The target is an NTF2 domain-containing protein from Xylariales.

Target sequence: MSLPSPETQAKVASDAASNFVDHYYEKLNRRHKLAEFYVSASPKLTAAAITPDISINGHHVGSVAEAEALWAKQGQPTSYSVESFDAHPVNPHYVIGAPDASLSDRGDKLSIAIQVAGVVKYGKGEDGREQAFNEAFMLVPHWEAQGPKAPRGMRKWLVVSQNFRLL

Starting binder sequence: SREDFLQVLRGFSPEVQSDIMEIINEFEQLFRENGGSLSEIFQQFARRMQEYFKENGLNPQQYFKIPFRFYFFLFELRRQ

Predicted structure:
Amino acid sequence: MSLPSPETQAKVASDAASNFVDHYYEKLNRRHKLAEFYVSASPKLTAAAITPDISINGHHVGSVAEAEALWAKQGQPTSYSVESFDAHPVNPHYVIGAPDASLSDRGDKLSIAIQVAGVVKYGKGEDGREQAFNEAFMLVPHWEAQGPKAPRGMRKWLVVSQNFRLL
Amino acid sequence: SREDFLQVLRGFSPEVQSDIMEIINEFEQLFRENGGSLSEIFQQFARRMQEYFKENGLNPQQYFKIPFRFYFFLFELRRQ
């Protein structure tokens, strides 16, 4: 039994982060529901008391629904533009989000830290204004997506922690 | 913020709170002094916290907030 190589860890984290960032901000910008991205979408993680830990500009919110309500209050139009992101595999020895803490050399049991830098645009076109933001996410394996019987298309990584900051 | 750490520590005995704060202070100092990779410092911290929890009969998964909030604290320090 072995840990994933550094190369495998980096590849898995990069691929997962790229997919997550593309879909998350697309859904956010379209004002779609975001619950599917968070650990609260997993009954198994929730039963293990692994629930979302979300902070927005230093204010902790109690749920994804509360975070969505805050974003809805920002006035319209508001859009998020990602300028860059960086992804780091973390905790190859600490398998949060897996029911039996077993090692895997495929990197499917990593936690992944994602750092996003971008711009929030408020208002329309020329009358709008922009403000830089940083956002950090911590992704963990989605328990229900492990194994050969997992539903196709189910997200393999879920947000457990999030910190958003306007700059 | 540092206050976010204190919030998650309130459920522990004073002895455990002190132990965890010692670890936090050690790794914060290491981060400030060496200018090392955020990812590398965090991985060392997470491993040290996992060892601490195991030594004290605690389930690391139940206390996931501590290392992750420490990650965000370090991220904010780098931004400043």
């Amino acid at each position: 039994m072995s840990l994933p190589s550094p190369e495998t860890q980096a590849k898995v984290a990069s691929d997962a982060a790229s997919n997550f960032v593309d879909h998350y901000y697309e859904k956010l910008n379209r004002r779609h529901k975001l619950a599917e991205f968070y650990v609260s979408a997993s009954p198994k993680l929730t039963a293990a008391a692994i629930t979302p830990d979300i902070s927005i500009n230093g204010h902790h919110v109690g749920s994804v629904a509360e975070a969505e309500a805050l974003w809805a209050k920002q006035g319209q139009p508001t859009s998020y533009s990602v300028e860059s992101f960086d992804a780091h595999p973390v905790n190859p020895h600490y398998v949060i989000g897996a029911p039996d803490a077993s090692l895997s050399d495929r990197g499917d049991k990593l936690s992944i830290a994602i750092q996003v830098a971008g711009v929030v645009k408020y208002g329309k076109g020329e009358d709008g204004r922009e403000q830089a933001f940083n956002e950090a996410f911590m992704l963990v394996p989605h328990w229900e997506a492990q194994g050969p019987k997992a539903p196709r298309g189910m997200r393999k990584w879920l947000v457990v922690s999030q910190n958003f900051r306007l700059l | 913020s540092r206050e976010d750490f204190l919030q998650v520590l309130r459920g522990f005995s004073p002895e455990v709170q002190s132990d965890i704060m010692e670890i936090i202070n050690e790794f914060e100092q290491l981060f400030r002094e060496n200018g090392g990779s955020l990812s590398e410092i965090f991985q060392q911290f997470a491993r040290r916290m996992q060892e601490y929890f195991k030594e004290n009969g605690l389930n690391p998964q139940q206390y996931f907030k501590i290392p992750f909030r420490f990650y965000f604290f370090l991220f904010e320090l780098r931004r400043q």

All structures and binding effects described here are computed predictions, and none has been measured.

Q: Is the Q7N/R79E variant a predicted gain, loss or neutral change relative to the starting binder?

A: Neutral, so the starting design stays. Binder Q7, in helix 1, only grazes target H60, and the shorter asparagine has no lasting contact. R79E, in the binder's tail, removes a positive charge near target R165 and leaves a glutamate brushing target N134. Binder R78 gains a hydrogen bond to target Q115, but binder E76 loses its salt bridge to R165, so the changes may cancel.

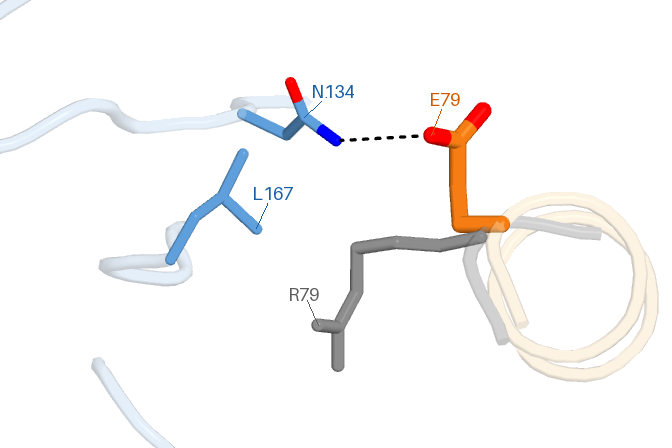
R79E near target N134 and L167, with the old side chain in gray, the new one in orange and target residues in blue. These views use one predicted model apiece and draw its polar contacts as dashes; a bond that most other predictions lack is treated as absent in the text.

Q: How is F68W/Y71K/F72L predicted to change binding?

A: It erodes binding severely and is dropped. These aromatics in binder helix 4 originally cover the target's strands: F68 against M138, V160 and S161, Y71 against A113 and M138 with a hydrogen bond to Q115, and F72 against A136 and S161 through N163. The variant cannot be placed reliably on the target. Changing the size and charge of this cluster probably spoils its fit, though no single mutation can be blamed.

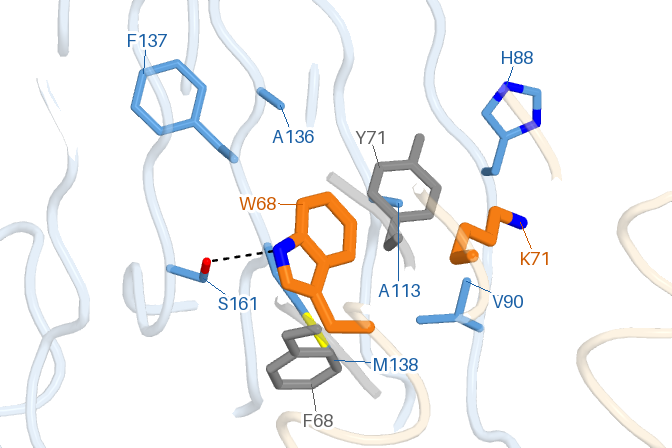
F68W and Y71K with target residues including A113, A136, M138 and S161.

Q: How is L38V/P60H expected to bind compared with the best design so far?

A: More weakly, and it is set aside. Binder L38, in helix 3, only skims target Q115, while P60, in helix 4, rests against target loop residue Y94 and hydrogen-bonds to it through the backbone. The variant's binding position is uncertain. Losing proline's rigid ring may unsettle that loop contact, but valine's poorer fit to helices could also matter.

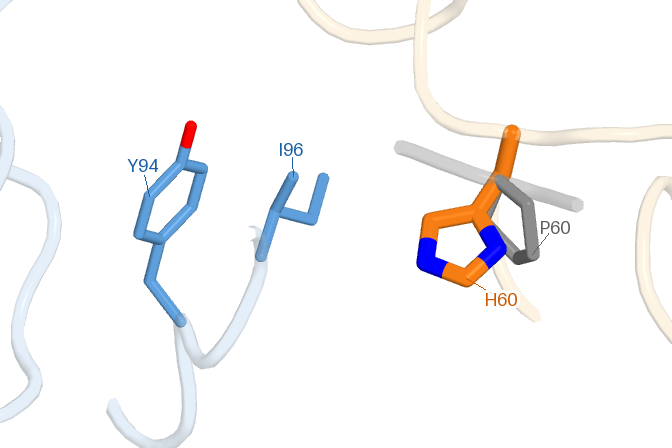
P60H beside target Y94 and I96.

Q: Does Q61I/R69L count as a predicted gain, loss or neutral change?

A: A large loss, so it is not kept. In helix 4, binder Q61 hydrogen-bonds to target Y94 and the backbone of V95, and R69 forms a salt bridge with target D53. No dependable bound arrangement emerges for the variant. Hydrocarbon side chains can supply neither a hydrogen bond nor a charge, which plausibly explains the result.

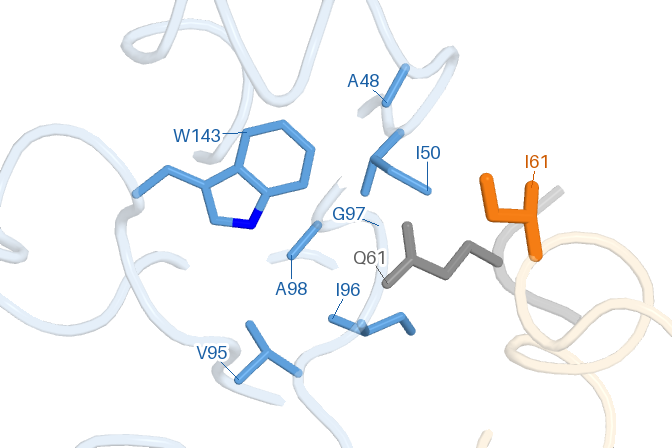
Q61I among target residues including I50, V95 and I96.

Q: What is L38H/S39T predicted to do to binding?

A: It boosts binding, and both helix 3 mutations are carried forward. Binder residue 38 trades a faint contact with target Q115 for one with H88. S39 simply lies against H88, whereas T39 hydrogen-bonds to it and touches target P89, as suits a hydroxyl with an added methyl group. Binder Q43 also gains contacts with target Q9 and P92, and binder R47 bonds to target H93, suggesting that the helix sits more snugly.

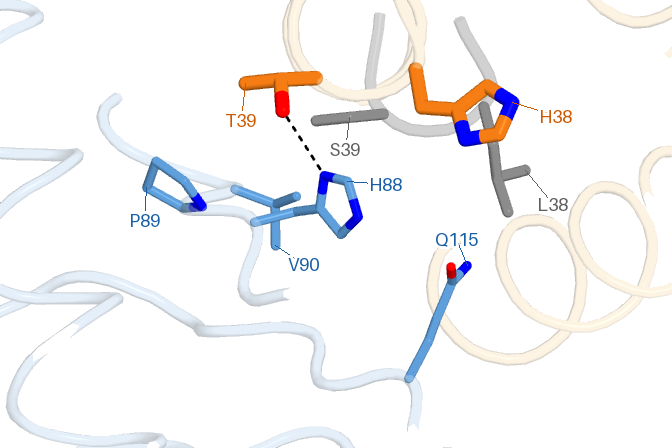
S39T and L38H near target H88, P89, V90 and Q115.

Q: How should Q50A/P67V/F72Q bind, as modelled, against the best design so far?

A: More tightly, and it becomes the new best. Q50A, in helix 3, gives up contact with target H93 and Y94 and just reaches N91. In helix 4, P67 has no stable partner, while V67 lightly touches target V90 and M138 and may make the helix more regular. Q72 covers less surface than F72 but stays against target A136 and N163, hydrogen-bonding to the latter.

The binder also shifts: its P60 meets target I96 and its Q61 bonds to the backbone of target T51, while its T39 loses H88 and P89. The credit belongs to the combination.

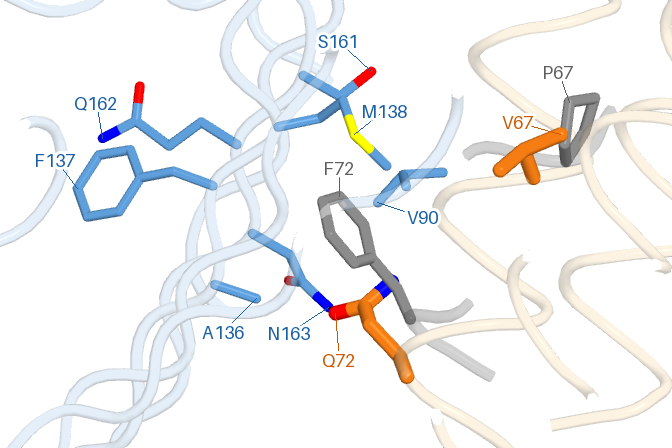
F72Q and P67V with target residues including V90, A136, M138 and N163.

Q: Is K65N/R78H a gain, a loss or neutral for predicted binding?

A: A large loss, and the variant is discarded. Binder K65, in helix 4, lies against target D53, which the shorter, uncharged asparagine hardly reaches. In the tail, binder R78 forms a salt bridge with target D86 and a hydrogen bond to H88, and histidine keeps neither. Long, positive side chains appear to suit these acidic spots.

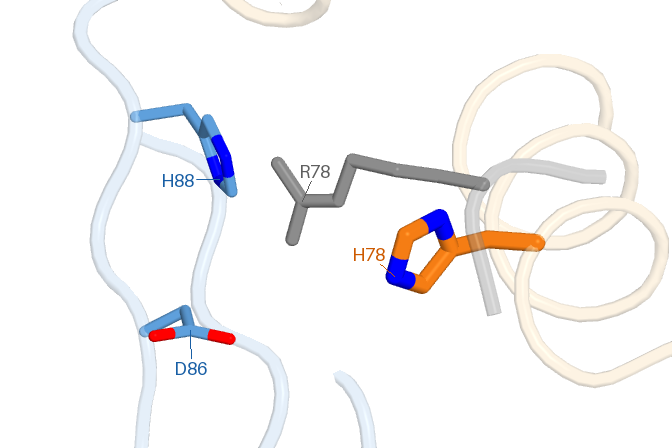
R78H near target D86 and H88.

Q: How does F42L/F75W/E76A change predicted binding?

A: It boosts binding greatly, and all three mutations are kept. In helix 3, L42 preserves the nonpolar contact of F42 with target V90 using less bulk. In helix 4, F75 lies against target Q115, whereas the broader W75 lies against H88. Position 76 has no steady partner before or after, though alanine favors helices. Binder T39 regains target P89 and binder V67 settles against target M138. Closer seating may contribute, but these modest changes do not fully explain so large an effect.

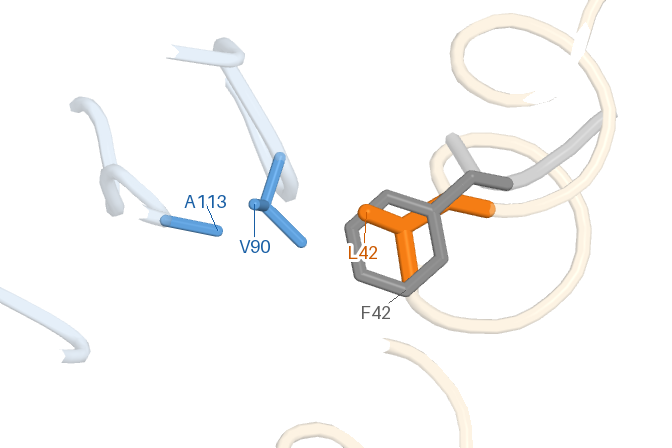
F42L beside target V90 and A113.

Q: How is F68M/Q72D/W75K predicted to bind relative to the best design so far?

A: Far more weakly, so it is dropped. Binder F68 spans target A136 through M138 and S161 through N163, and methionine no longer reaches Q162 or N163. D72 exchanges the contacts with A136 and N163 for a salt bridge to target R165, and K75 leaves target H88 for a salt bridge to D86. Binder Y63 also loses its bond to target N91. The new charge pairs, which must compete with water, apparently cannot repay the lost contacts.

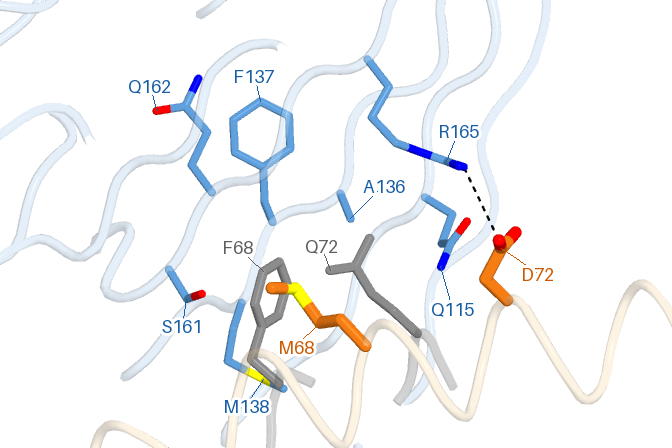
F68M and Q72D with target residues including A136, M138, Q162 and R165.

Q: Gain, loss or neutral: what is the prediction for Q43N/R47Y/Q72K?

A: A large loss, and nothing is retained. Binder Q43, in helix 3, hydrogen-bonds to target Q9 and the backbone of P89 and V90. Asparagine, one carbon shorter, loses these bonds, probably for lack of reach. Y47 lacks even the faint contacts of R47, and K72 stays against target A136 and N163 without the hydrogen bond. Both the length and the amide of glutamine seem useful.

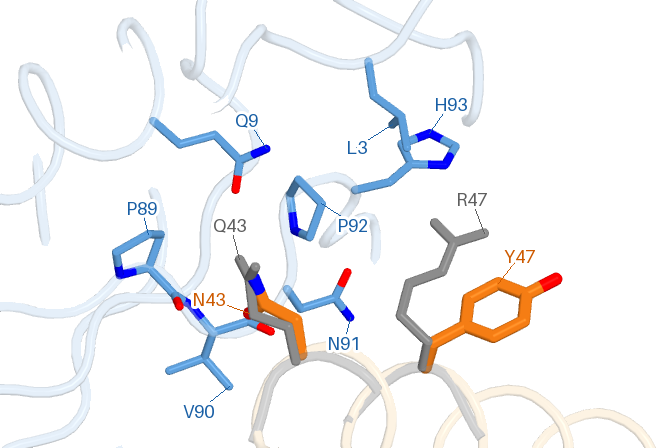
Q43N and R47Y with target residues including Q9, P89, V90 and N91.

Q: What effect is R47W/Y63V/F68H expected to have on binding?

A: It erodes binding sharply and is set aside. W47 finds target H93, where R47 only brushes L3, N91 and P92. In helix 4, however, V63 loses both the hydrogen bond of Y63 to target N91 and its contact with Y94. H68 keeps most of the phenylalanine's footprint and bonds to target S161, but puts a polar ring against nonpolar A136 and M138. The binder shifts and loses bonds to the target backbone at V90 and T51, which may add to the cost.

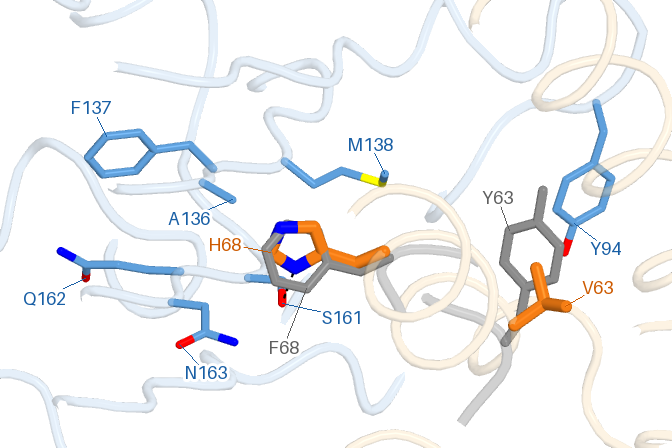
F68H and Y63V with target residues including Y94, A136, M138 and S161.

Q: How does the modelled binding of P60Y/Q61F/W75A compare with that of the best design so far?

A: It is much weaker, and the variant is not kept. Binder P60 nestles against target loop residues I50 and I96, while tyrosine keeps only I96. F61 merely grazes target A49 and I50 and cannot replace the hydrogen bond from Q61 to the T51 backbone. A75 is too small to cover target H88 as tryptophan does. Both ends of helix 4 thus seem to lose their grip.

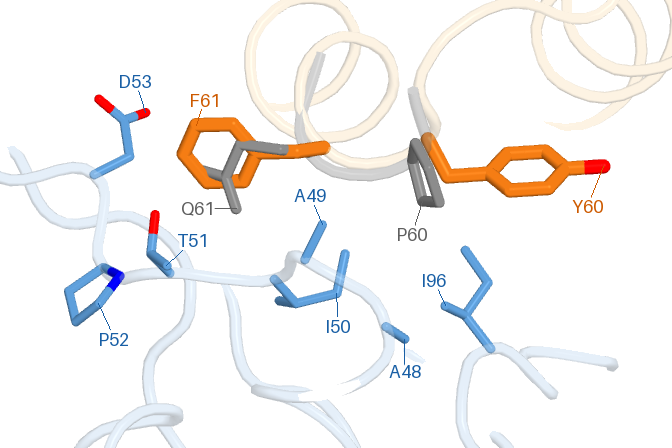
Q61F and P60Y with target residues including I50, T51 and I96.

Q: Would you label Y63F/R79H a predicted gain, loss or neutral change?

A: A large loss, so it is dropped. Binder residue 79 has no steady target contact in either form. Y63F removes only a hydroxyl, yet both the bond to target N91 and the contact with Y94 disappear. Binder Q61, V67 and W75 also lose contact with target T51, M138 and H88, respectively. The hydroxyl may hold the ring, and with it the helix, in place.

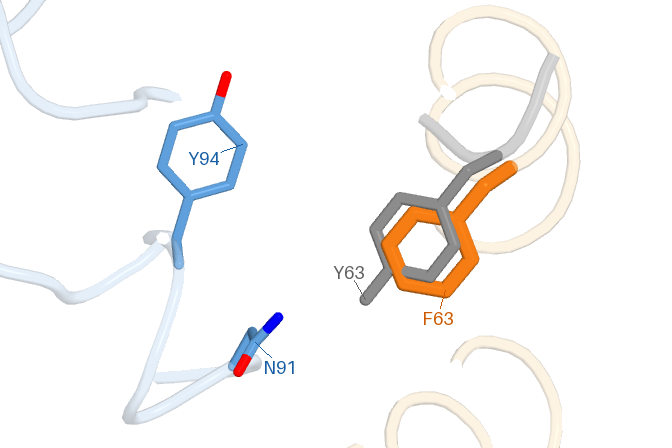
Y63F beside target N91 and Y94.

Q: How does E51K/Y63F alter predicted binding?

A: It erodes binding heavily and is discarded. Binder position 51, in helix 3, stays clear of the target with either charge. F63 again loses target N91 and Y94, and the contacts with target T51 and M138 slip as before. This points toward Y63F, although the charge reversal could act indirectly.

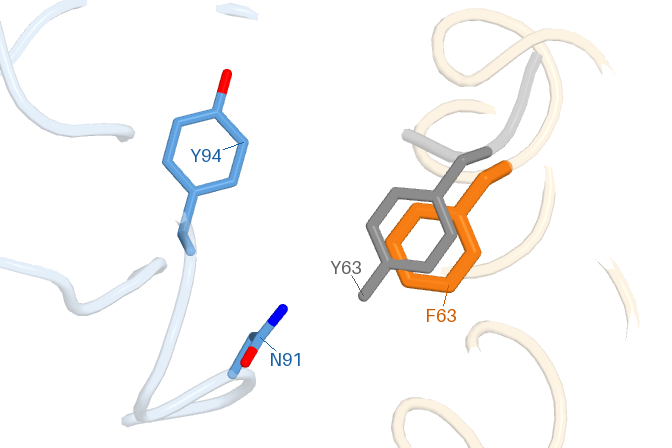
Y63F near target N91 and Y94.

Q: Compared with the best design so far, how is Y63E/K65I/F68Q expected to bind?

A: Far more weakly, and it is not carried forward. E63 only skims target N91 and Y94, so polarity alone seems no substitute for tyrosine. I65 still touches target D53 but offers no opposite charge. Q68 bonds to target S161 and stays against A136 through M138, yet loses Q162 and N163. Binder F64 also leaves target I50. As with histidine, a new hydrogen bond at 68 does not rescue the variant.

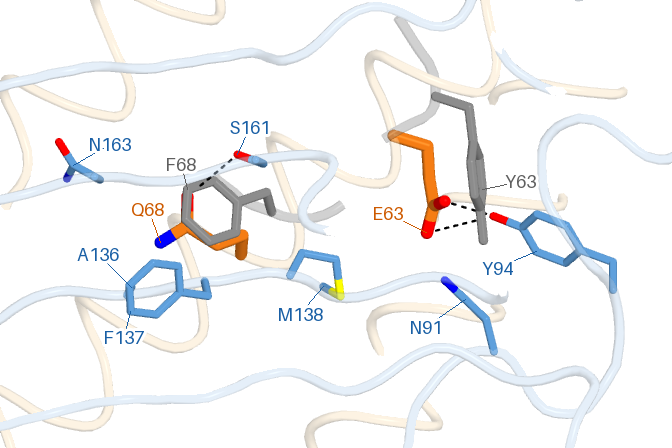
F68Q and Y63E with target residues including N91, Y94, M138 and S161.

Q: Is the predicted result of Q44K/Y63F a gain, a loss or neutral?

A: A large loss, so the best design stands. Binder residue 44, in helix 3, has no lasting target contact before or after. F63 once more loses target N91 and Y94, and binder V67 leaves target M138. Y63F is never tested alone, but its repeated losses alongside different noncontacting mutations strongly suggest that the hydroxyl matters.

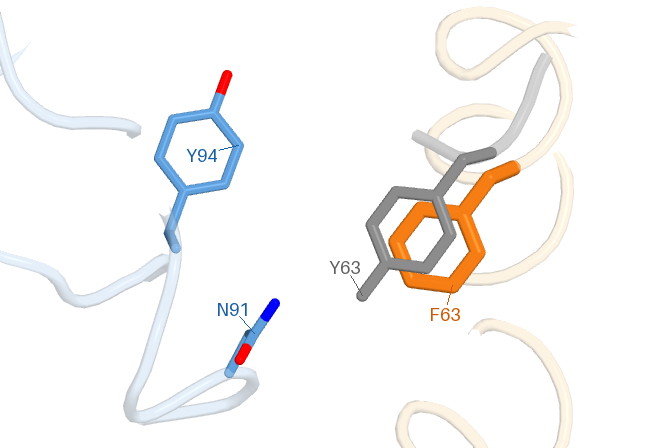
Y63F with target N91 and Y94.

The best design overall carries L38H/S39T/F42L/Q50A/P67V/F72Q/F75W/E76A. It is predicted to bind far better than the starting design, with a confidently modelled interface.

Final binder sequence: SREDFLQVLRGFSPEVQSDIMEIINEFEQLFRENGGSHTEILQQFARRMAEYFKENGLNPQQYFKIVFRFYQFLWALRRQ

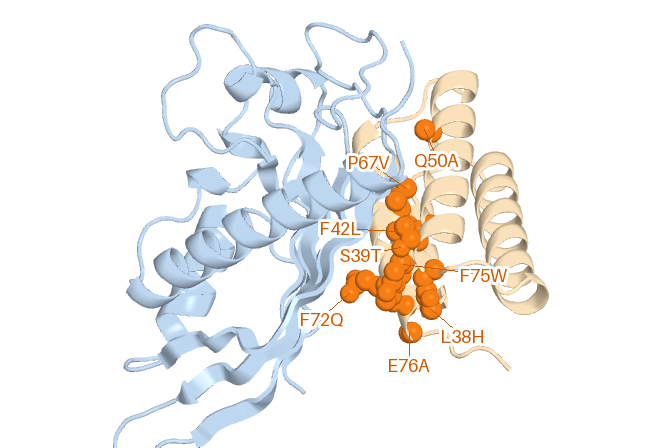
The whole final complex, with the target in pale blue, the binder in pale orange and side chains that differ from the start as orange spheres.

The predictions favor a binder whose helix 4 lays nonpolar side chains across the target's strands and neighboring loops. Binder F68 covers the patch around target A136 and M138, helped by V67 on M138, F64 on I50, Y94, V140 and V160, and P60 on I50 and I96. Binder Y71 and W75 bring broad rings to target H88. From helix 3, T39 and L42 meet target P89 and V90.

Around that core, the predictions favor polar groups with the right reach: binder Y63 for target N91, and glutamines at 43 for target Q9 and the P89 and V90 backbone, at 61 for the T51 backbone, and at 72 for N163. Long, positive side chains at binder 65 and 69 suit target D53, and arginine is worth keeping at 78.

Since the mutations come in groups, the cautions are inferences. The predictions argue against removing the hydroxyl at 63, replacing phenylalanine at 68 or proline at 60, shortening Q43, making 61 or 69 greasy, and trading the contacts at 72 and 75 for salt bridges.